The target is a type II toxin-antitoxin system RelE/ParE family toxin from Roseburia inulinivorans.

Target sequence: MFKIIFYEDKNGKCELQRYLIELKRKADNGNKNARINLNKIVAYIDMLEEMGTRIGEPITKHLYGEIWELRPQGNRILYAYYENDTFILLHHFKKKTRKTPKRELEKAVNNLQDYRERMEK

Starting binder sequence: MTLKEQIEVLADEVMDYIDHAPFRSENSKLAKKIYVELMRVKNDNGSDEAARKIIAIARKFLKEVKEQQ

This is the structural model for those sequences.
């Protein structure tokens, strides 16, 4: 069993959390697509917590260096392992192309570096 | 169907239930645990006995939630 941390920037803002809150609001108001989207994202995060990367494809995939990707239909969550059986969810984006754009990968790498600098000080 | 193929079909059905379930319902929580065990047995090349056990559990769960609808 692993610990899941949502990355927050220096101002305490978490883009993934804000997105999930908005999905929950839409789902509670009857939006069926938001309900499905929310349920699948949360299920994938729960599975990462339970099994780590052993879940395997199609749920998760290694991308580059330390960065992995959860693949809940139409969404991508870039994450990395951080010591003591912890995963950090670094960046979320909606899939537009088959390949993960370099910009999204760079954002996840930068967020991981930011996290390390703040926690290791 | 092989045991592995049965597990794959049941995992898809359990995930479909999770997708459409009320958020954080008790049945949704149980479904997630069943899905994880299906995937654990599949990915870890579990014994045939472990496979038959989780297959039976998943089928019973799916039957019960269908009867509640």
């Amino acid at each position: 069993m692993f610990k899941i941390i949502f990355y927050e920037d220096k101002n305490g803002k978490c883009e993934l959390q804000r997105y999930l809150i908005e999905l929950k609001r839409k789902a509670d108001n009857g939006n069926k697509n938001a309900r499905i989207n929310l349920n699948k994202i949360v299920a994938y995060i729960d599975m990462l917590e339970e099994m780590g990367t052993r879940i395997g494809e199609p749920i998760t995939k290694h991308l580059y260096g330390e960065i992995w990707e959860l693949r809940p239909q139409g969404n991508r969550i870039l994450y990395a392992y951080y010591e003591n059986d912890t995963f950090i969810l670094l960046h979320h984006f909606k899939k537009k192309t088959r390949k993960t754009p370099k910009r999204e990968l760079e954002k996840a790498v930068n967020n991981l570096q930011d996290y390390r600098e703040r926690m290791e000080k | 169907m092989t045991l592995k193929e049965q597990i794959e079909v049941l995992a898809d059905e359990v995930m479909d239930y999770i997708d459409h379930a009320p958020f954080r319902s008790e049945n949704s929580k149980l479904a997630k645990k069943i899905y994880v065990e299906l995937m654990r047995v599949k990915n870890d090349n579990g014994s045939d006995e472990a496979a038959r056990k989780i297959i039976a559990i998943a089928r019973k769960f799916l039957k019960e939630v269908k009867e509640q609808q």

All structures and binding effects described here are computed predictions, not laboratory observations.

## Variant 1

The binder changes from A to L at position 21, Y to S at 35, M to L at 39 and R to Q at 40. The combination is predicted to destabilize the complex. Neither the starting design nor this variant has a reliable placement on the target, so contacts cannot explain the difference. The starting design remains the baseline.

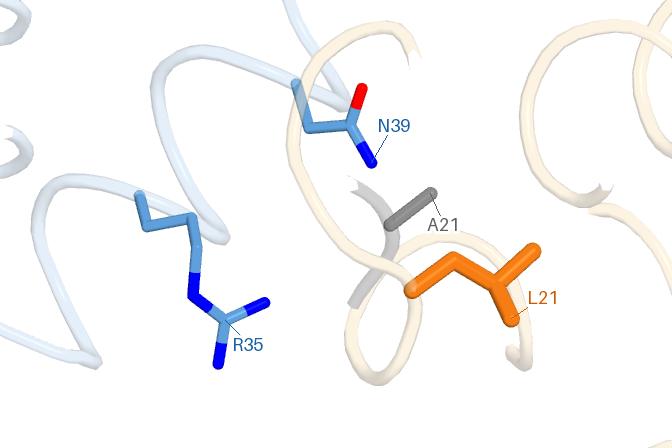
A to L at binder position 21 near target R35 and N39, with the old side chain gray, the new one orange and target residues blue. These views use one predicted model apiece and draw its polar contacts as dashes; the description keeps to bonds found in a majority of the models.

## Variant 2

The swaps are M to F at position 15, I to V at 18, R to D at 24 and D to E at 44. Together they are predicted to destabilize the complex, and none is kept. The binding mode is still uncertain, leaving no dependable contacts to compare.

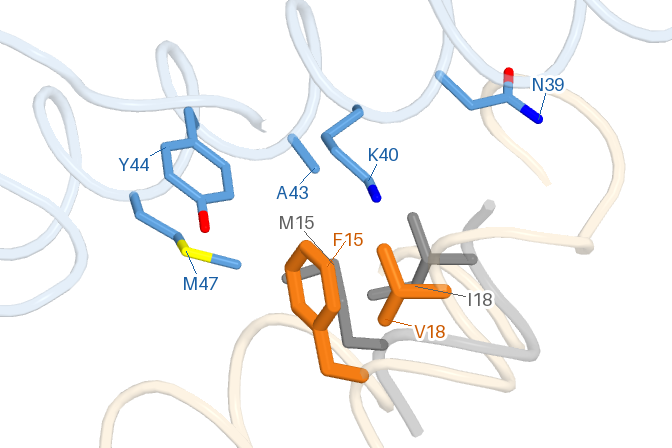
M to F at position 15 and I to V at 18, with target N39, K40, A43, Y44 and M47.

## Variant 3

Changing N to D at position 27 and Y to V at 35, both in the binder's second helix, is predicted to stabilize the complex greatly. The binder now has a well-defined placement. Its V35 rests against target M47, a natural pairing of nonpolar side chains, while its D27 makes no lasting contact. D27 could still act indirectly, so the credit belongs to the pair. This variant becomes the baseline.

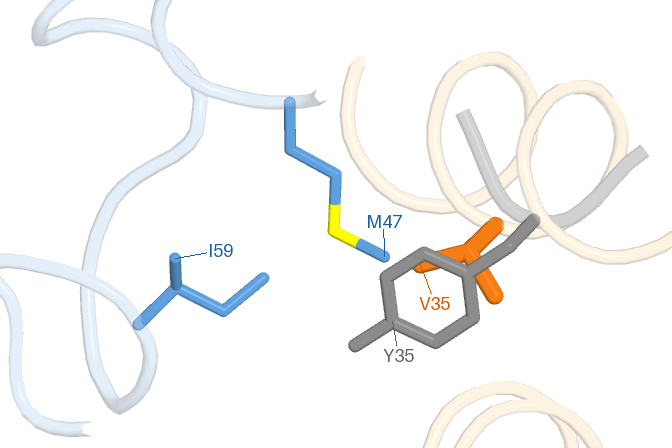
Y to V at position 35, with target M47 and I59.

## Variant 4

A single swap, D to A at position 19 in the first helix, is predicted to stabilize the complex by a large margin. Binder D19 lay against target I36 and K40 and formed a salt bridge with K40. Alanine gives up the bridge and the I36 contact, but still touches K40 and keeps a backbone hydrogen bond to target N39. Elsewhere, binder V36 gains contact with target M51.

A salt bridge is not automatically an asset, because a carboxylate pays a price for leaving water. Alanine avoids that cost and favors a helix, which may let the binder seat better. A19 joins the baseline.

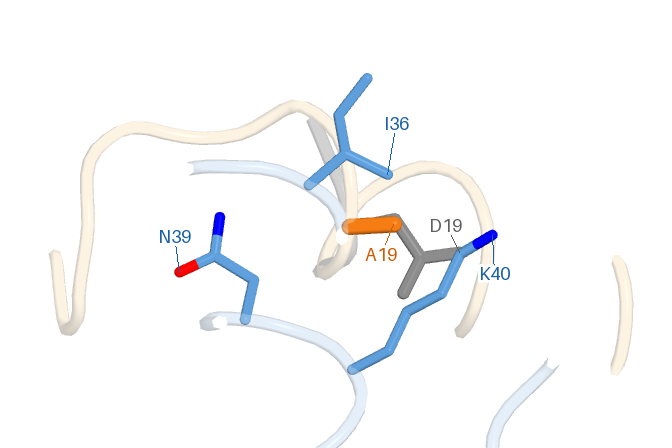
D to A at position 19, with target I36, N39 and K40.

## Variant 5

This variant carries A to G at position 19, P to A at 22, F to I at 23 and R to Q at 24. It is predicted to destabilize the complex severely, and it no longer docks in a dependable way.

In the baseline, binder F23, in the loop after the first helix, nestles against target K24, L38 and V42, while binder R24 forms a salt bridge with target D46. Isoleucine may not cover the same patch as a ring, and adding glycine while removing proline may loosen the backbone. No swap can be singled out, and all are dropped.

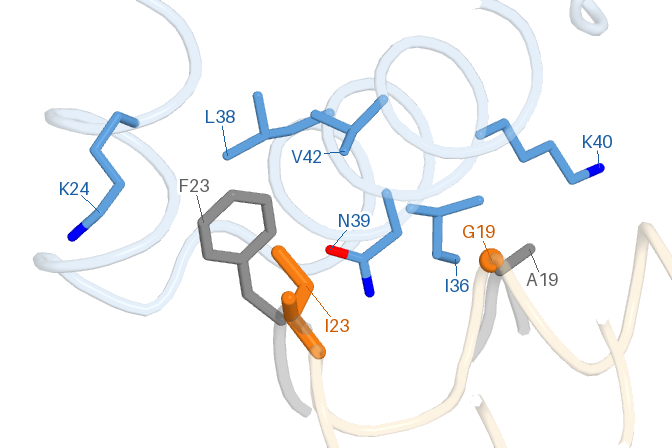
F to I at position 23 and A to G at 19, with target K24, I36, L38, N39, K40 and V42.

## Variant 6

Here the swaps are A to S at position 21, F to M at 23, R to D at 24 and V to L at 36. The set is predicted to destabilize the complex and is not kept.

Binder L36 adds target M47 to the E50 and M51 contacts that valine already made, but the loop loses ground. Binder M23 touches target N39 and V42 without reaching K24 or L38, and binder D24 cannot form a salt bridge with target D46. Backbone hydrogen bonds also disappear, from binder H20 and position 21 to target R35 and from binder I18 to target N39. These losses plausibly outweigh the added packing.

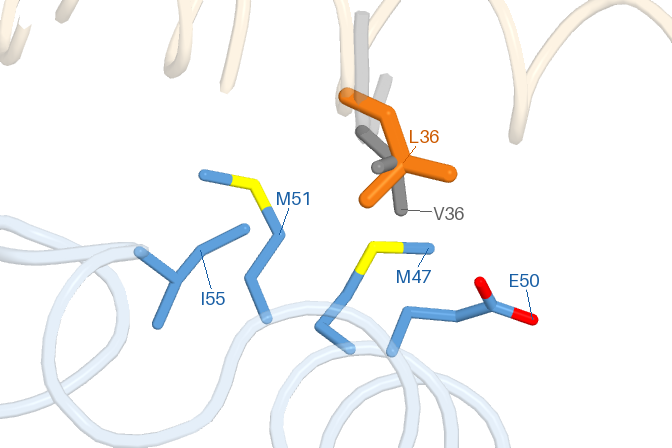
V to L at position 36, with target M47, E50, M51 and I55.

## Variant 7

Swapping A to L at position 21, R to I at 24, K to F at 32 and D to W at 44 is predicted to destabilize the complex strongly.

The new rings do find partners: binder F32 lies against target D46, M47 and E50, and binder W44 against target M51 and R54. However, the salt bridges to target D46 and R54 are gone. Binder L21 retains its backbone bonds, but binder F23 leaves target K24 and L38, and binder I18 loses its bond to target N39. Nonpolar bulk seems a poor trade beside charged target residues, though the loop changes may matter as much. The baseline stands.

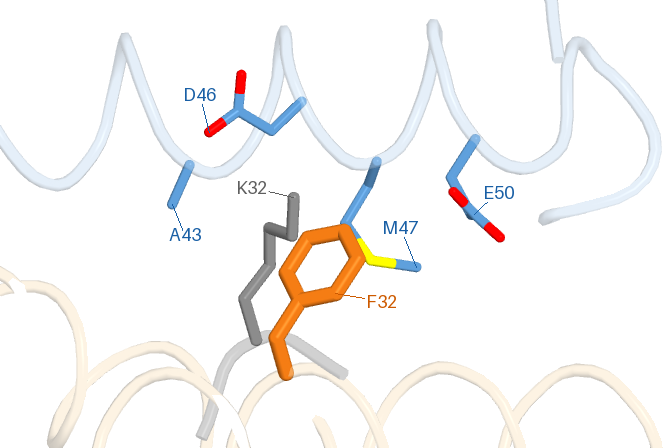
K to F at position 32, with target A43, D46, M47 and E50.

## Variant 8

With P to L at position 22 and K to Y at 42, the complex is predicted to be greatly destabilized. The binder's placement becomes uncertain. In the baseline, its P22 only grazes target R35 and N39, while its K42 hydrogen-bonds to the backbone of target E57. A changed loop shape or the loss of that bond could be responsible. Both swaps are discarded.

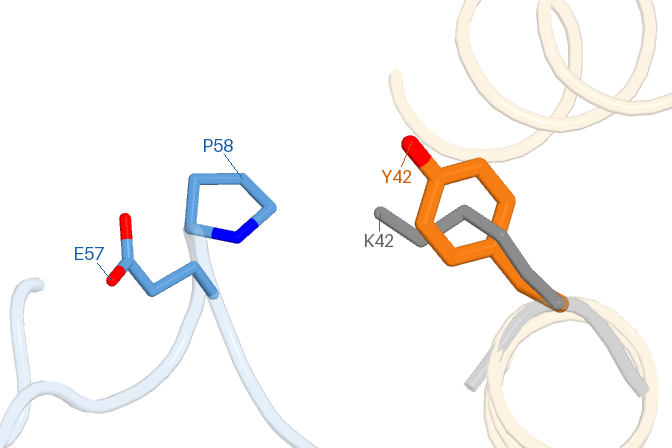
K to Y at position 42, with the variant laid onto the earlier design's pose beside target E57 and P58.

## Variant 9

The swaps are M to L at position 15, A to I at 19, R to L at 24 and N to D at 43. A large destabilization of the complex is predicted, so the baseline is unchanged.

The variant has no trustworthy binding mode, and only the old contacts offer clues. Binder M15 sat against target Y44 and M47, and binder N43 hydrogen-bonded to the backbone of target I55. Aspartate cannot donate a hydrogen bond as asparagine can, leucine cannot form the salt bridge to target D46, and isoleucine may crowd position 19. Any of these could contribute.

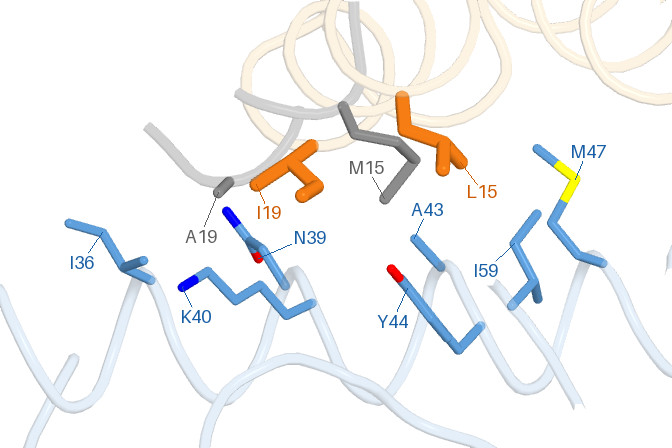
A to I at position 19 and M to L at 15, with target I36, N39, K40, A43, Y44, M47 and I59.

## Variant 10

This variant combines R to Q at position 24, E to D at 26, V to Y at 35 and G to A at 46. It is predicted to stabilize the complex and becomes the baseline.

Binder Y35 keeps the contact with target M47 and extends to I59, which binder M39 no longer touches. Binder M15 gains target K40. Binder Q24 merely brushes target N39 and V42, giving up the salt bridge with target D46, and binder K42 loses its bond to target E57. Binder positions 26 and 46 stay clear of the target.

The wider reach of tyrosine is a plausible benefit, though it is not tested alone. Its return suggests that the gain in variant 3 did not depend simply on removing it.

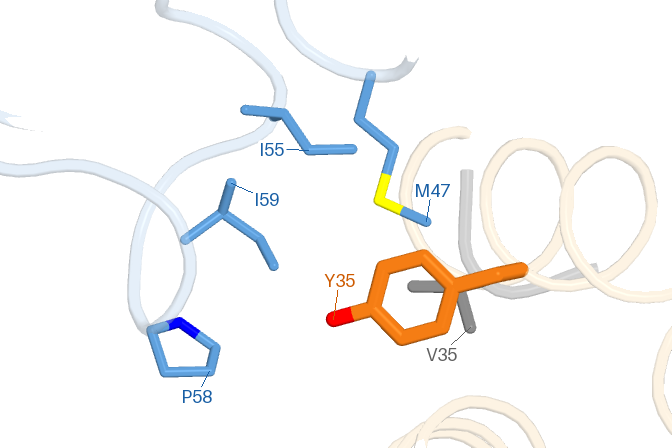
V to Y at position 35, with target M47, I55, P58 and I59.

## Variant 11

Changing P to E at position 22 is predicted to leave the stability of the complex about the same. Glutamate loses proline's faint contact with target R35 and forms no salt bridge in its place. Elsewhere, binder R40 comes close to the like-charged target R54. Proline is apparently replaceable here, but without a gain the baseline keeps it.

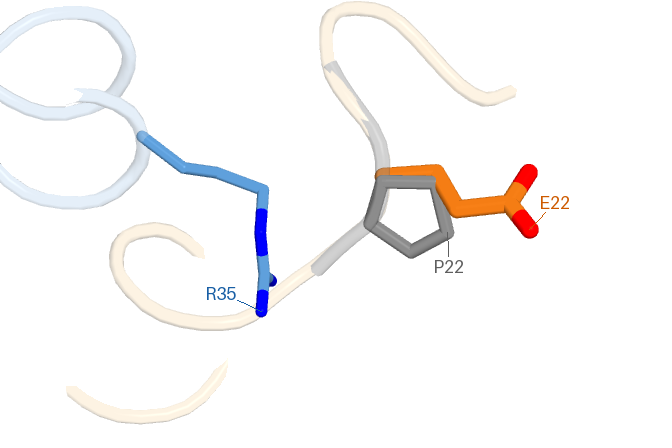
P to E at position 22, with target R35.

## Variant 12

Two loop swaps, P to D at position 22 and Q to D at 24, are predicted to destabilize the complex. Neither aspartate holds a contact, so the light touches on target R35, N39 and V42 from these positions vanish. Such small losses do not clearly explain the result. The swaps are not kept.

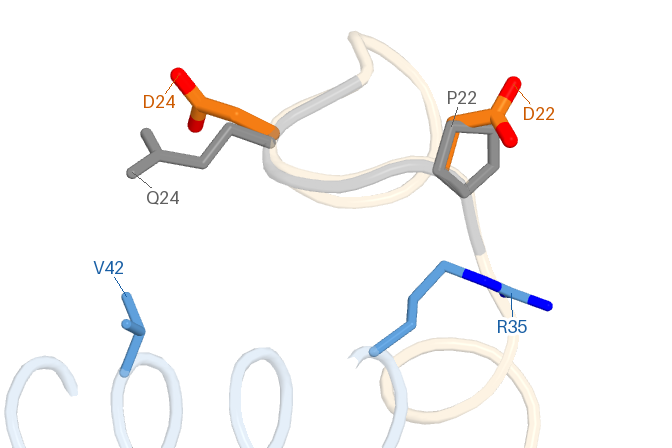
Q to D at position 24 and P to D at 22, with target R35 and V42.

## Variant 13

The binder takes A to V at position 19, Q to N at 24, Y to P at 35 and R to Q at 40. These swaps are predicted to destabilize the complex sharply.

The binder docks differently. Its V19 now meets target Q17, L20, I21 and K24, and its N24 meets target I5, F6 and E8. Its positions 35 and 40 let go of target M47, I59 and M51. Proline within the second helix may distort that binding surface, although the other swaps could also drive the shift. The baseline stays.

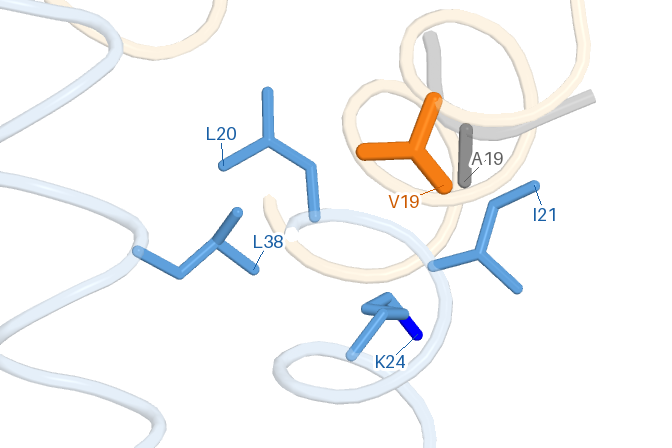
A to V at position 19, with the old binder laid onto the new pose near target L20, I21, K24 and L38.

## Variant 14

For I to L at position 18 with P to Q at 22, the prediction is a strongly destabilized complex. Binder L18 keeps its backbone bond to target N39 and gains target A43, which binder K32 loses as it settles against target D46. Binder Q22 skims target R35 and N39. These modest rearrangements do not account for so large a drop. Neither swap is retained.

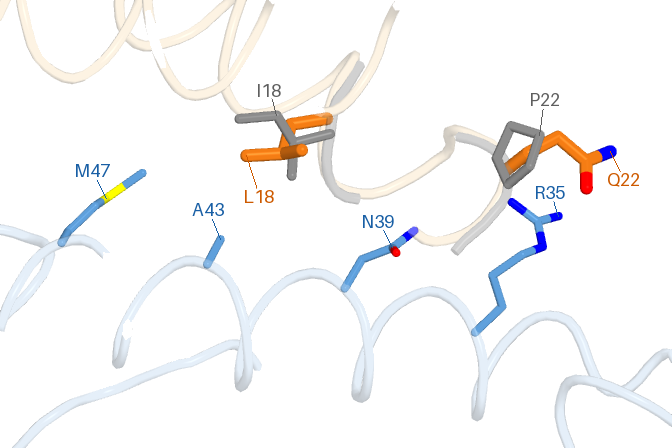
I to L at position 18 and P to Q at 22, with target R35, N39, A43 and M47.

## Variant 15

On its own, P to D at position 22 is predicted to destabilize the complex greatly, and the baseline keeps proline. Aspartate makes no lasting contact, and its neighbors shift. Binder A21 loses its backbone bond to target R35, while binder F23 leaves target K24 and L38 and gains N39.

Since glutamate is tolerated, negative charge or the loss of proline alone cannot be the reason. The shorter aspartate may favor a different loop shape. Why variant 12, which includes this swap, suffers less is unclear.

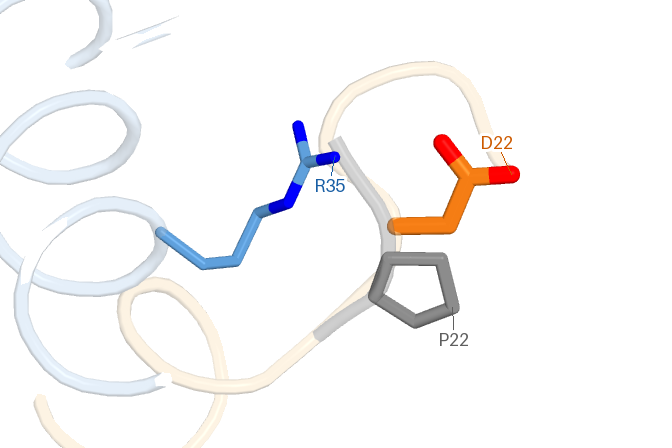
P to D at position 22, with target R35.

## Variant 16

Swapping A to E at position 56 is predicted to have essentially no effect on the stability of the complex. The position lies in the binder's third helix, and neither residue engages the target, which fits the neutral result. Alanine stays.

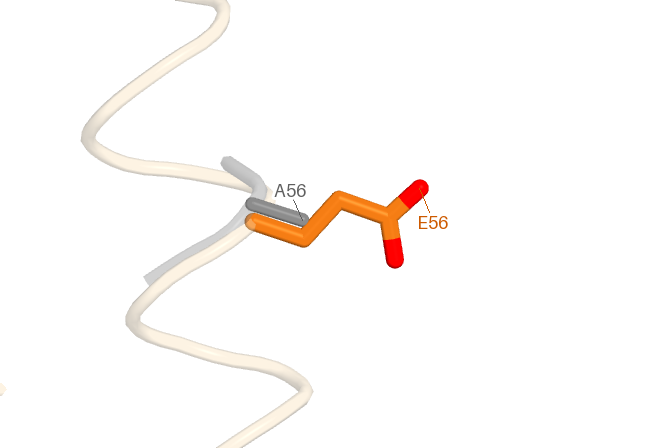
A to E at position 56, with no target residue close enough to be drawn.

## Variant 17

The swap K to N at position 42 is predicted to destabilize the complex, so it is not adopted. Binder K42 lightly touches target E57, and the shorter, neutral asparagine does not. Even without a stable salt bridge, lysine may supply useful attraction to that acidic residue. It also suits a helix better than asparagine does.

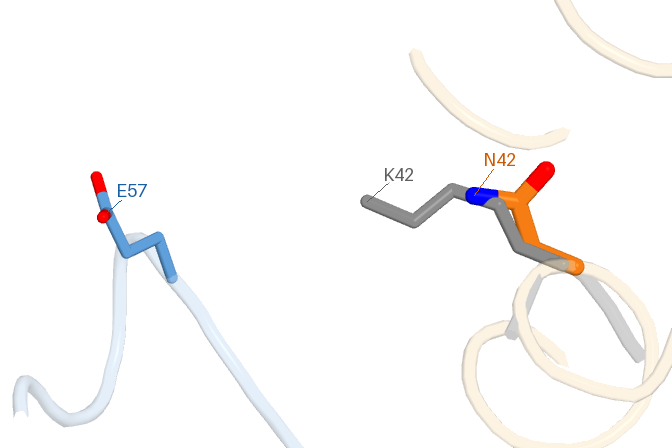
K to N at position 42, with target E57.

## What the predictions favor

The best design is variant 10, which is predicted to form a far more stable complex than the starting design, with a confidently modelled interface. It differs from the start by D to A at position 19, R to Q at 24, E to D at 26, N to D at 27 and G to A at 46.

Final binder sequence: MTLKEQIEVLADEVMDYIAHAPFQSDDSKLAKKIYVELMRVKNDNASDEAARKIIAIARKFLKEVKEQQ

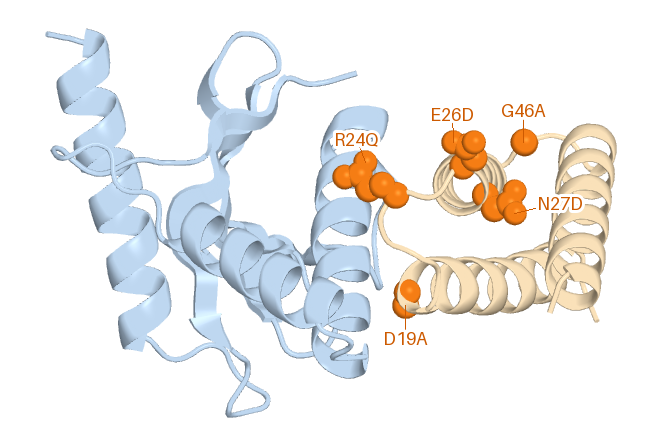
The whole final complex, with the target pale blue, the binder pale orange and side chains that differ from the start as orange spheres.

The predictions favor a binder whose backbone at positions 18 to 21 can hydrogen-bond to target R35 and N39. Small alanine at binder position 19 has the clearest support from a single swap. The adjoining loop should hold an aromatic residue, F23, against target K24, L38 and V42.

Nonpolar side chains suit the target's central patch: binder M15 against Y44 and M47, binder Y35 against M47 and I59, binder V36 against M51, and binder M39 against I55. Polar residues suit its edges. Binder K32 pairs with target D46, binder D44 pairs with target R54, binder N43 bonds to the backbone of target R54 and I55, and binder K42 sits near target E57. Most of these roles rest on modelled contacts rather than isolated swaps.

The predictions argue against aspartate at binder position 19 or 22 and asparagine at 42. With less certainty, because the swaps come in groups, they also disfavor bulky residues at 19, proline at 35, large rings in place of the charges at 32 and 44, and changes that pull F23 off its patch.